# Design review: a minibinder against an IS200/IS605 family transposase

A proline set within a helix was the most distinctive residue of this site on the target, an IS200/IS605 family transposase from Acidobacteriota. Valines, lysines and a glutamate shared its helical surface, and nearby strands presented isoleucines and a methionine.

Target sequence: MNNMANTYSALFYHIVFSTKGRKRWITPDIEDRVWAYIGGVARAHGLIAIQVGGIEDHIHVLIMAKPIHSPSEIAKWLKGETSKWIHTEFDNMRSFQWQDGYGVFSVSKVKVPAVVEYIKGQRDHHSSEAFEDEYERMLERHGVEFDPQYLLG

Starting design, 90 residues: NPPEIVELSAKNFDAIVFAWRYKGRITVLIIAEIRVGGEIIPKVFSKSLTDEEAEELIEKLERRAEETEDPDLRELLRLMAEQLRRVLAQ

The predicted pose of the binder on its target:
């Protein structure tokens, strides 16, 4: 959707981030509420959260954005506002924190269905695989150089 | 073959319609921006369907398209049904 005169865009971002130390904070009994809240944060900033998902220790979000939305602003809003809400909503999660850093990957419009299905299938995907291995493969697939010591921060 | 992605520009909204099959299920995904009084309201709708559910949804969409007096909504409903029929036939 391109709504600005003389500006045309189709910007889809796949954003990935984890809990601090990969602590398994986001259990099945609360995850739907956390995913829904992340979607709400996106809506409040004029973004479209096409799909939110993940498991206990990390989040995947597919966002449709406008040229005025930087990936860093998006990640800051999603992480910061959600952690603030978690602290007030769940008494036993006052020490919750996201890990510093995030991954962001561009997604072509024709690949949106594949990414949606990938995010929906996160629990099945991680039945035997850790987030670190998934994240390294994503960085490699997208040709992003990284230092394994500083994978997420 | 038929495009899996259809875009609609209407008076009061813009929409992108995706429909695809994955592991036996059909998904329809609609990303819309609705214009209301100078504001833009983003909306997303997604539904995962069996073949039978998709057939039922197609019938509902076509019935609603015939019943509505809003030509833009009619066009969107027909596009959704068209895309579901295309995916169902795959």
């Amino acid at each position: 959707m391109n709504n600005m005169a003389n500006t045309y865009s189709a910007l889809f971002y796949h954003i990935v981030f984890s809990t601090k130390g990969r602590k398994r904070w986001i259990t099945p009994d609360i995850e739907d509420r956390v995913w829904a809240y992340i979607g709400g944060v996106a809506r409040a900033h004029g973004l479209i959260a096409i799909q939110v998902g993940g498991i206990e220790d990390h989040i995947h979000v597919l966002i449709m954005a406008k040229p005025i939305h930087s990936p860093s602003e998006i990640a800051k809003w999603l992480k910061g506002e959600t952690s603030k809400w978690i602290h007030t909503e769940f008494d036993n999660m006052r020490s919750f924190q996201w890990q510093d850093g995030y991954g962001v990957f561009s997604v072509s419009k024709v690949k949106v269905p594949a990414v949606v299905e990938y995010i929906k299938g996160q629990r099945d995907h991680h039945s035997s695989e850790a987030f670190e291995d998934e994240y390294e493969r994503m960085l490699e697939r997208h040709g992003v150089e990284f230092d394994p010591q500083y994978l997420l921060g | 073959n038929p495009p899996e992605i259809v875009e609609l520009s209407a008076k009061n909204f813009d929409a992108i319609v995706f429909a695809w099959r994955y592991k036996g299920r059909i998904t329809v995904l609609i990303i819309a921006e609705i214009r209301v009084g100078g504001e833009i309201i983003p909306k997303v709708f997604s539904k995962s369907l069996t073949d039978e559910e998709a057939e039922e949804l197609i019938e509902k969409l076509e019935r609603r398209a015939e019943e509505t007096e809003d030509p833009d909504l009619r066009e969107l409903l027909r596009l959704m049904a068209e895309q579901l029929r295309r995916v169902l036939a795959q």

All structures and effects on binding were computed, so they are plausible estimates and not measurements. Each variant was built on, and compared with, the best design so far, called the template.

## 1. I31V

Checked in silico, I31V looked like a wash. On the binder's third strand, Ile31 rested against target Ile48, Ile50 and Met64, and valine reached the same residues. This hydrophobic patch apparently tolerated a branched side chain one carbon shorter. The starting design remained the template.

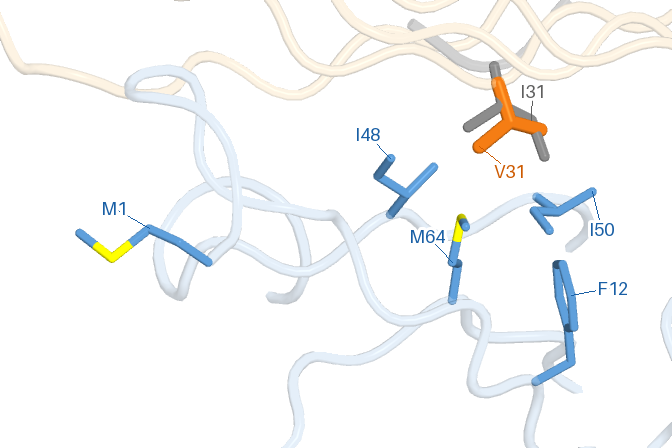
I31V is shown with the old side chain in gray, the new one in orange, and target residues including Ile48, Ile50 and Met64 in blue. Dashes in these pictures mark polar contacts in a single prediction; the text counts only contacts that most of the models share.

## 2. Y22F/V44I

After Y22F/V44I, the binder was predicted to hold the target more tightly than the template did. Binder position 22, on the second strand, lost its hydroxyl but stayed against target Glu117. On the fourth strand, Val44 had met only target Ile48, whereas the longer isoleucine also reached Ile50. Wider hydrophobic contact may have helped, but this variant could not separate the two substitutions. Both were carried forward.

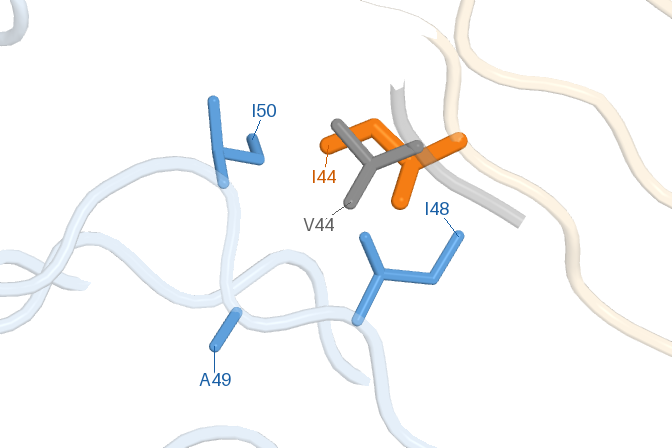
V44I is shown beside target Ile48, Ala49 and Ile50.

## 3. L29Q

With L29Q, the binder was expected to bind far less strongly. Leu29, on its third strand, had nestled against target Ile50, while glutamine only grazed Ile50, Val112 and Val116. A polar amide was probably a poor match for these aliphatic side chains, which offer no hydrogen bonds to replace those lost to water. Leucine was retained.

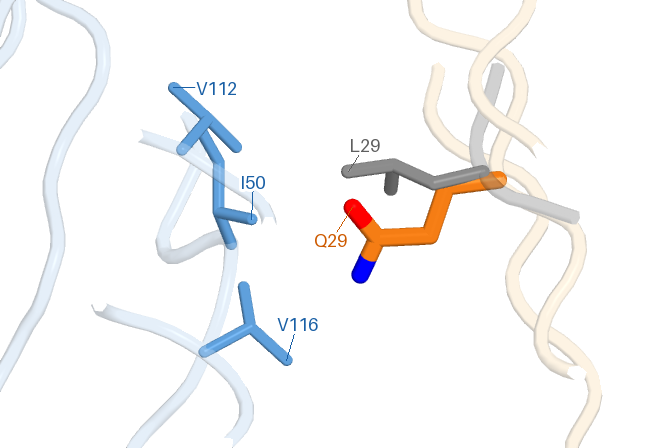
L29Q is shown among target Ile50, Val112 and Val116.

## 4. F18W/P42K

Against the target, the F18W/P42K form performed far worse than the template in the prediction. Binder Phe18, on the second strand, had lain against target Lys109, Val112 and Pro113, and binder Pro42, on the fourth, against target Ile48. The variant could not be placed reliably, leaving its contacts unknown. The larger ring may have crowded the helix, or lysine may have put a charge beside a hydrophobic surface. Neither was kept.

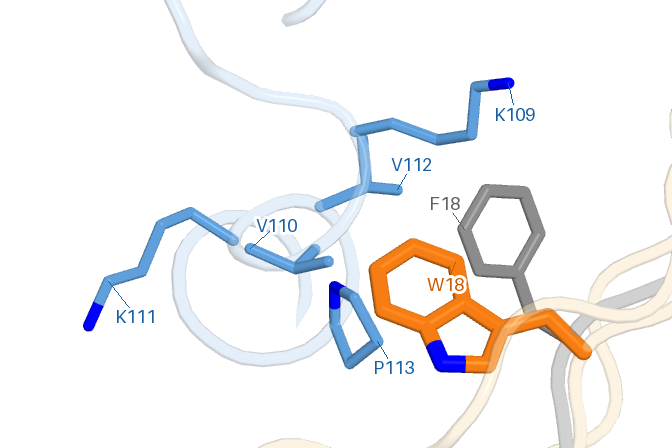
F18W is overlaid on the template's pose, beside target Lys109 through Pro113.

## 5. I16V/W20L

The I16V/W20L variant showed much poorer predicted binding and was dropped. On the binder's second strand, Ile16 had only brushed target Phe12 and Lys109. Trp20, further along, had covered target Pro113, Val116 and Glu117 and hydrogen-bonded to the glutamate. No dependable arrangement of the complex emerged. Leucine lacks both the broad ring and the donor group of tryptophan, making W20L the likelier cause, though it was not tested alone.

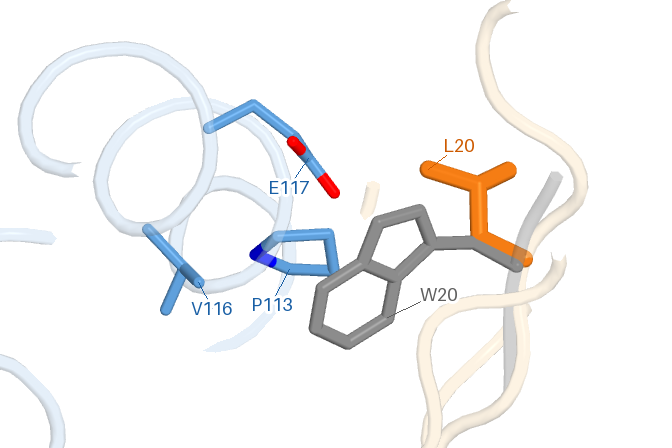
W20L is overlaid on the template's pose, beside target Pro113, Val116 and Glu117.

## 6. E7R/I44L

In silico, E7R/I44L looked like a severe downgrade. Glu7, on the binder's first strand, had formed a salt bridge with target Lys109, and binder Ile44 had contacted target Ile48 and Ile50. Where the variant sat on the target was uncertain. Arginine plausibly turned attraction to the lysine into repulsion, although leucine's different branching could also have contributed. The template was unchanged.

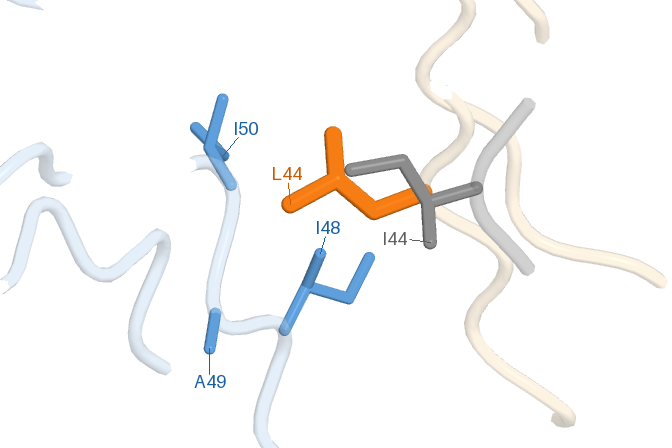
I44L is overlaid on the template's pose, beside target Ile48, Ala49 and Ile50.

## 7. F18G

After F18G, the modelled binder held on far more loosely than the template, with no trustworthy placement. Glycine removed the ring that had met target Lys109, Val112 and Pro113, and its flexibility may also have weakened the strand. This single substitution suggested that binder Phe18 mattered in its own right, and the phenylalanine stayed.

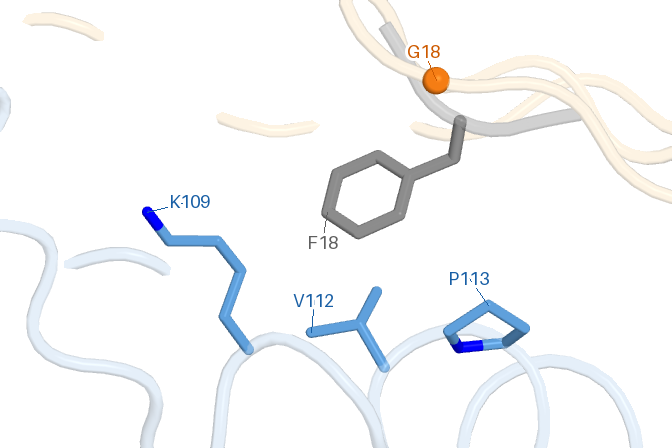
F18G is overlaid on the template's pose, beside target Lys109, Val112 and Pro113.

## 8. W20Y/K43R

Carrying W20Y/K43R, the binder was predicted to bind much less strongly. Binder Tyr20 preserved the contacts with target Pro113 and Glu117, hydrogen bond included, but lost Val116. Binder position 43 skimmed target Ile48 as either lysine or arginine, and binder Thr27 gained a hydrogen bond to Glu117. The likeliest reading was that hydrogen bonding could not replace tryptophan's hydrophobic reach, though K43R may have played a part. The pair was discarded.

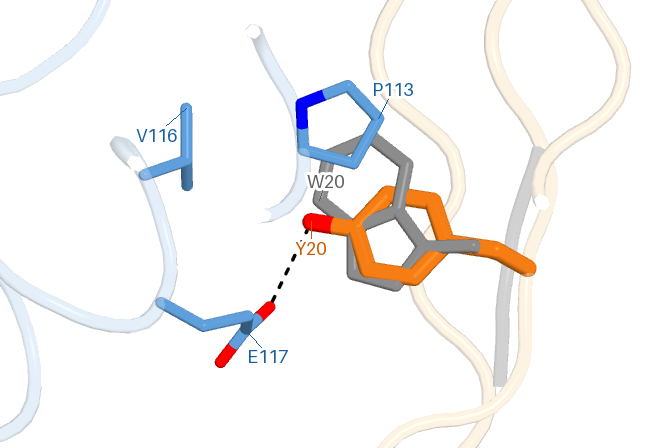
W20Y is shown against target Pro113, Val116 and Glu117.

## 9. L29Y

The L29Y form was computed to perform worse than the template. Tyrosine kept leucine's contact with target Ile50, added Val116 and hydrogen-bonded to target Gln51, so the contacts alone did not explain the decline. Taken with L29Q, the result suggested a preference for a wholly nonpolar side chain of moderate size. Binder Leu29 stayed.

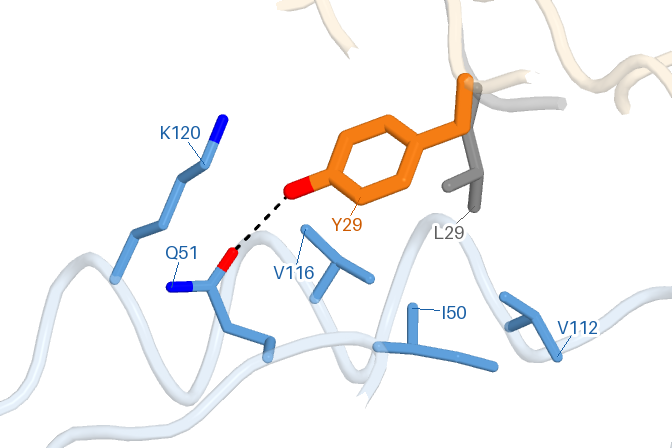
L29Y is shown with target residues including Ile50, Gln51 and Val116.

## 10. T27R

The T27R variant showed better predicted binding and became the template. Thr27, on the binder's third strand, had scarcely reached target Glu117 and Lys120. Arginine lay along Glu117 and formed a salt bridge with it, which presumably outweighed the like charge of Lys120 nearby. Elsewhere, binder Pro3 settled against target Val110, and binder Glu7 against target Lys109.

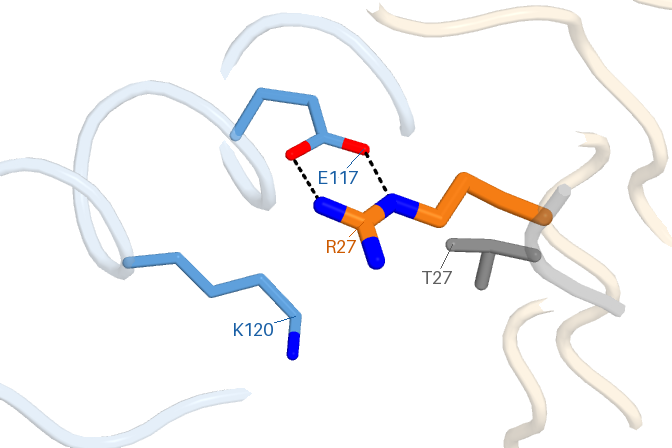
T27R is shown with target Glu117 and Lys120.

## 11. K43S/T50S

Checked computationally, K43S/T50S looked neutral and was not adopted. Neither binder position 43, on the fourth strand, nor binder position 50, in a loop, made lasting contact with the target before or after, which probably explained the indifference.

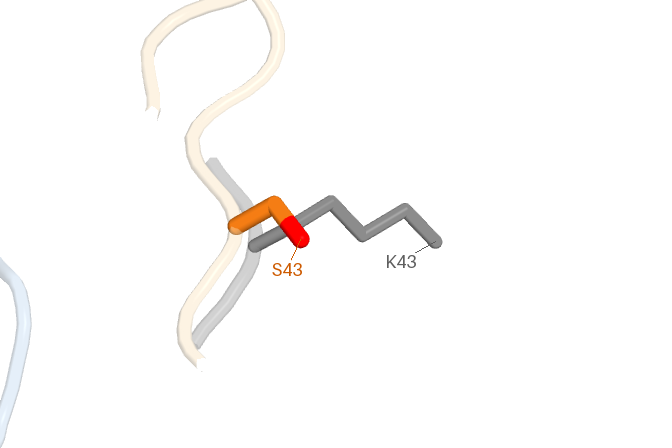
K43S is shown, with no target residue near enough to draw.

## 12. A15Y

After A15Y, the binder was predicted to hold on about as tightly as the template. Its position 15 shared a strand with Phe18 and Trp20, yet even the much larger tyrosine found no steady partner on the target. Alanine was retained.

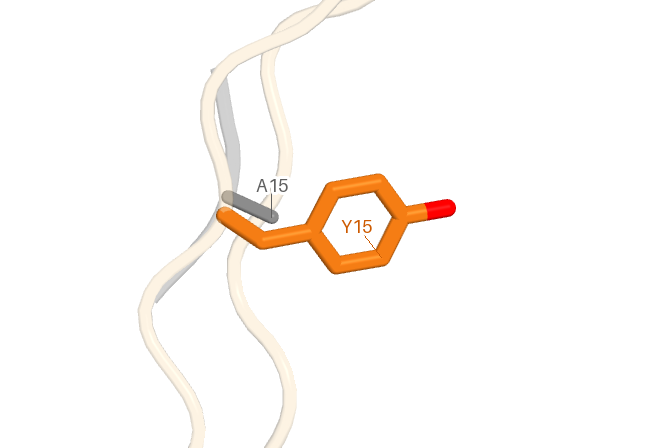
A15Y is shown, with no target residue in drawing range.

## 13. Q83L

With Q83L, the binder was expected to bind about as strongly as before. Neither glutamine nor leucine engaged the target from this spot on the binder's second helix, so the added hydrophobic surface seemingly had nothing to offer the interface. The template stood.

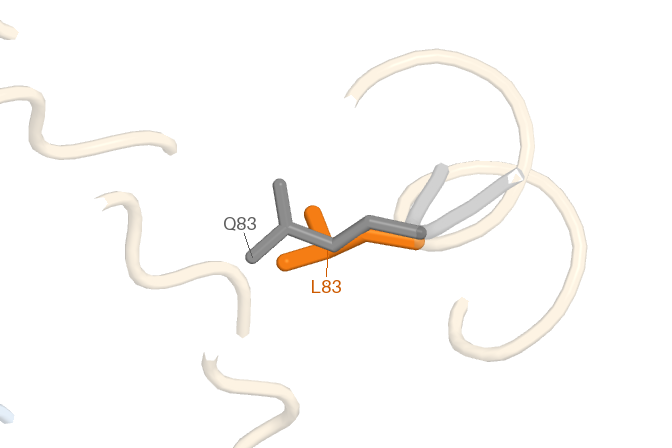
Q83L is shown, with the target too distant to draw.

## 14. M80I

The M80I form performed worse than the template in the prediction and was set aside. Position 80, also on the binder's second helix, had no stable target contact with either side chain. Even so, binder Pro3 lost its contact with target Val110 and binder Ile31 with target Ile48, while binder Arg27 came against target Lys120. A stiff, beta-branched residue in place of methionine may have shifted the binder's own packing and, through it, the binding face.

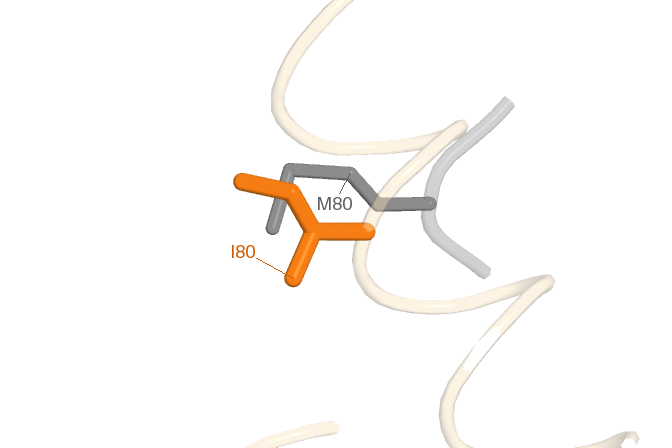
M80I is shown, with no target residue close enough to appear.

## 15. K43S

The K43S variant showed essentially unchanged predicted binding and was not kept. Neither lysine nor serine touched the target consistently. As with K43S/T50S, the binder appeared not to need length or charge here.

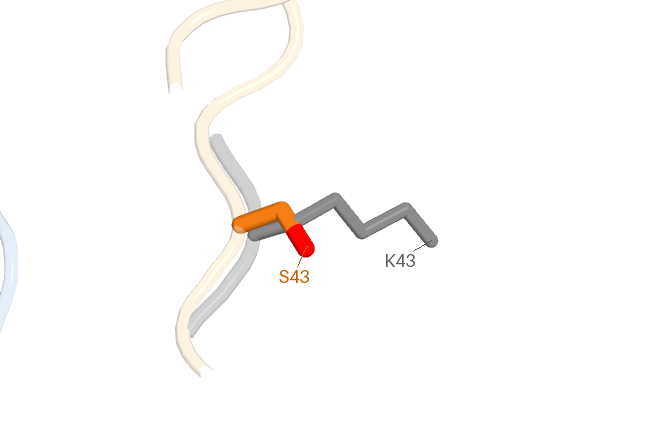
K43S is shown, with the target out of drawing range.

## 16. K43S/K60R

In silico, K43S/K60R looked like a wash. K60R preserved a positive charge on the binder's first helix, and neither position had a persistent target contact in either form. The template was retained.

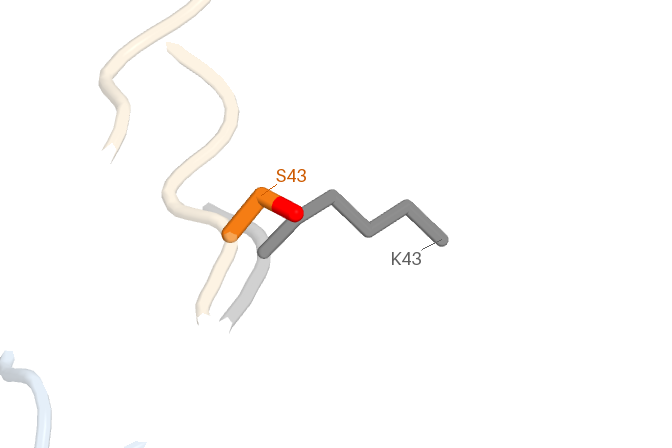
K43S from this pair is shown, with no target residue near enough to include.

## 17. I44V

After I44V, the modelled binder held the target about as tightly as the template did. Restoring valine kept the contact with target Ile48 and gave up Ile50. That extra reach therefore seemed dispensable, at least with binder Arg27 present, and Y22F may have contributed more to the gain in variant 2, though it was never tested alone. Ile44 stayed.

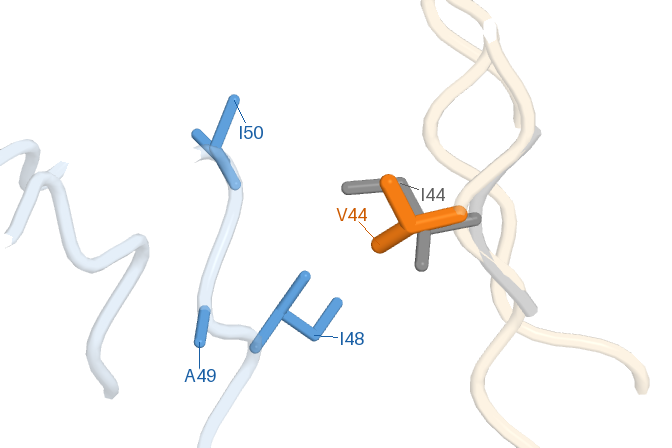
I44V is shown beside target Ile48, Ala49 and Ile50.

## The resulting design and the target's preferences

The best design was Y22F/T27R/V44I. It was predicted to bind far better than the starting design, and its interface was modelled with confidence.

Final sequence: NPPEIVELSAKNFDAIVFAWRFKGRIRVLIIAEIRVGGEIIPKIFSKSLTDEEAEELIEKLERRAEETEDPDLRELLRLMAEQLRRVLAQ

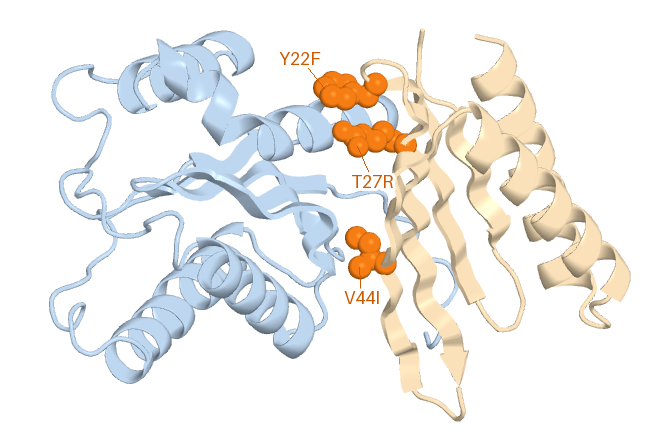
The whole complex is shown with the target in pale blue, the binder in pale orange, and the Y22F/T27R/V44I side chains as orange spheres.

The predictions favored a binder sheet that laid aromatic rings around target Pro113, with Phe18 toward target Val112 and Trp20 spanning target Val116 and Glu117. Every variant that replaced either ring fared far worse, although only F18G did so in isolation. Over target Ile48, Ile50 and Met64, they favored aliphatic binder side chains: leucine at 29, and either isoleucine or valine at 31 and 44.

Around this core, the favored design matched the target's charges. Binder Arg27 paired with target Glu117, which binder Phe22 also touched, and binder Glu7 paired with target Lys109. Binder Glu33 paired with target Lys66 but was never varied.

The substitutions tried at binder positions 15, 50, 60 and 83, like serine at 43, made little predicted difference. The predictions argued against polar groups at 29, smaller side chains at 18 and probably 20, and possibly a positive charge at 7. They also disfavored isoleucine in place of binder Met80, even though that position made no steady contact with the target.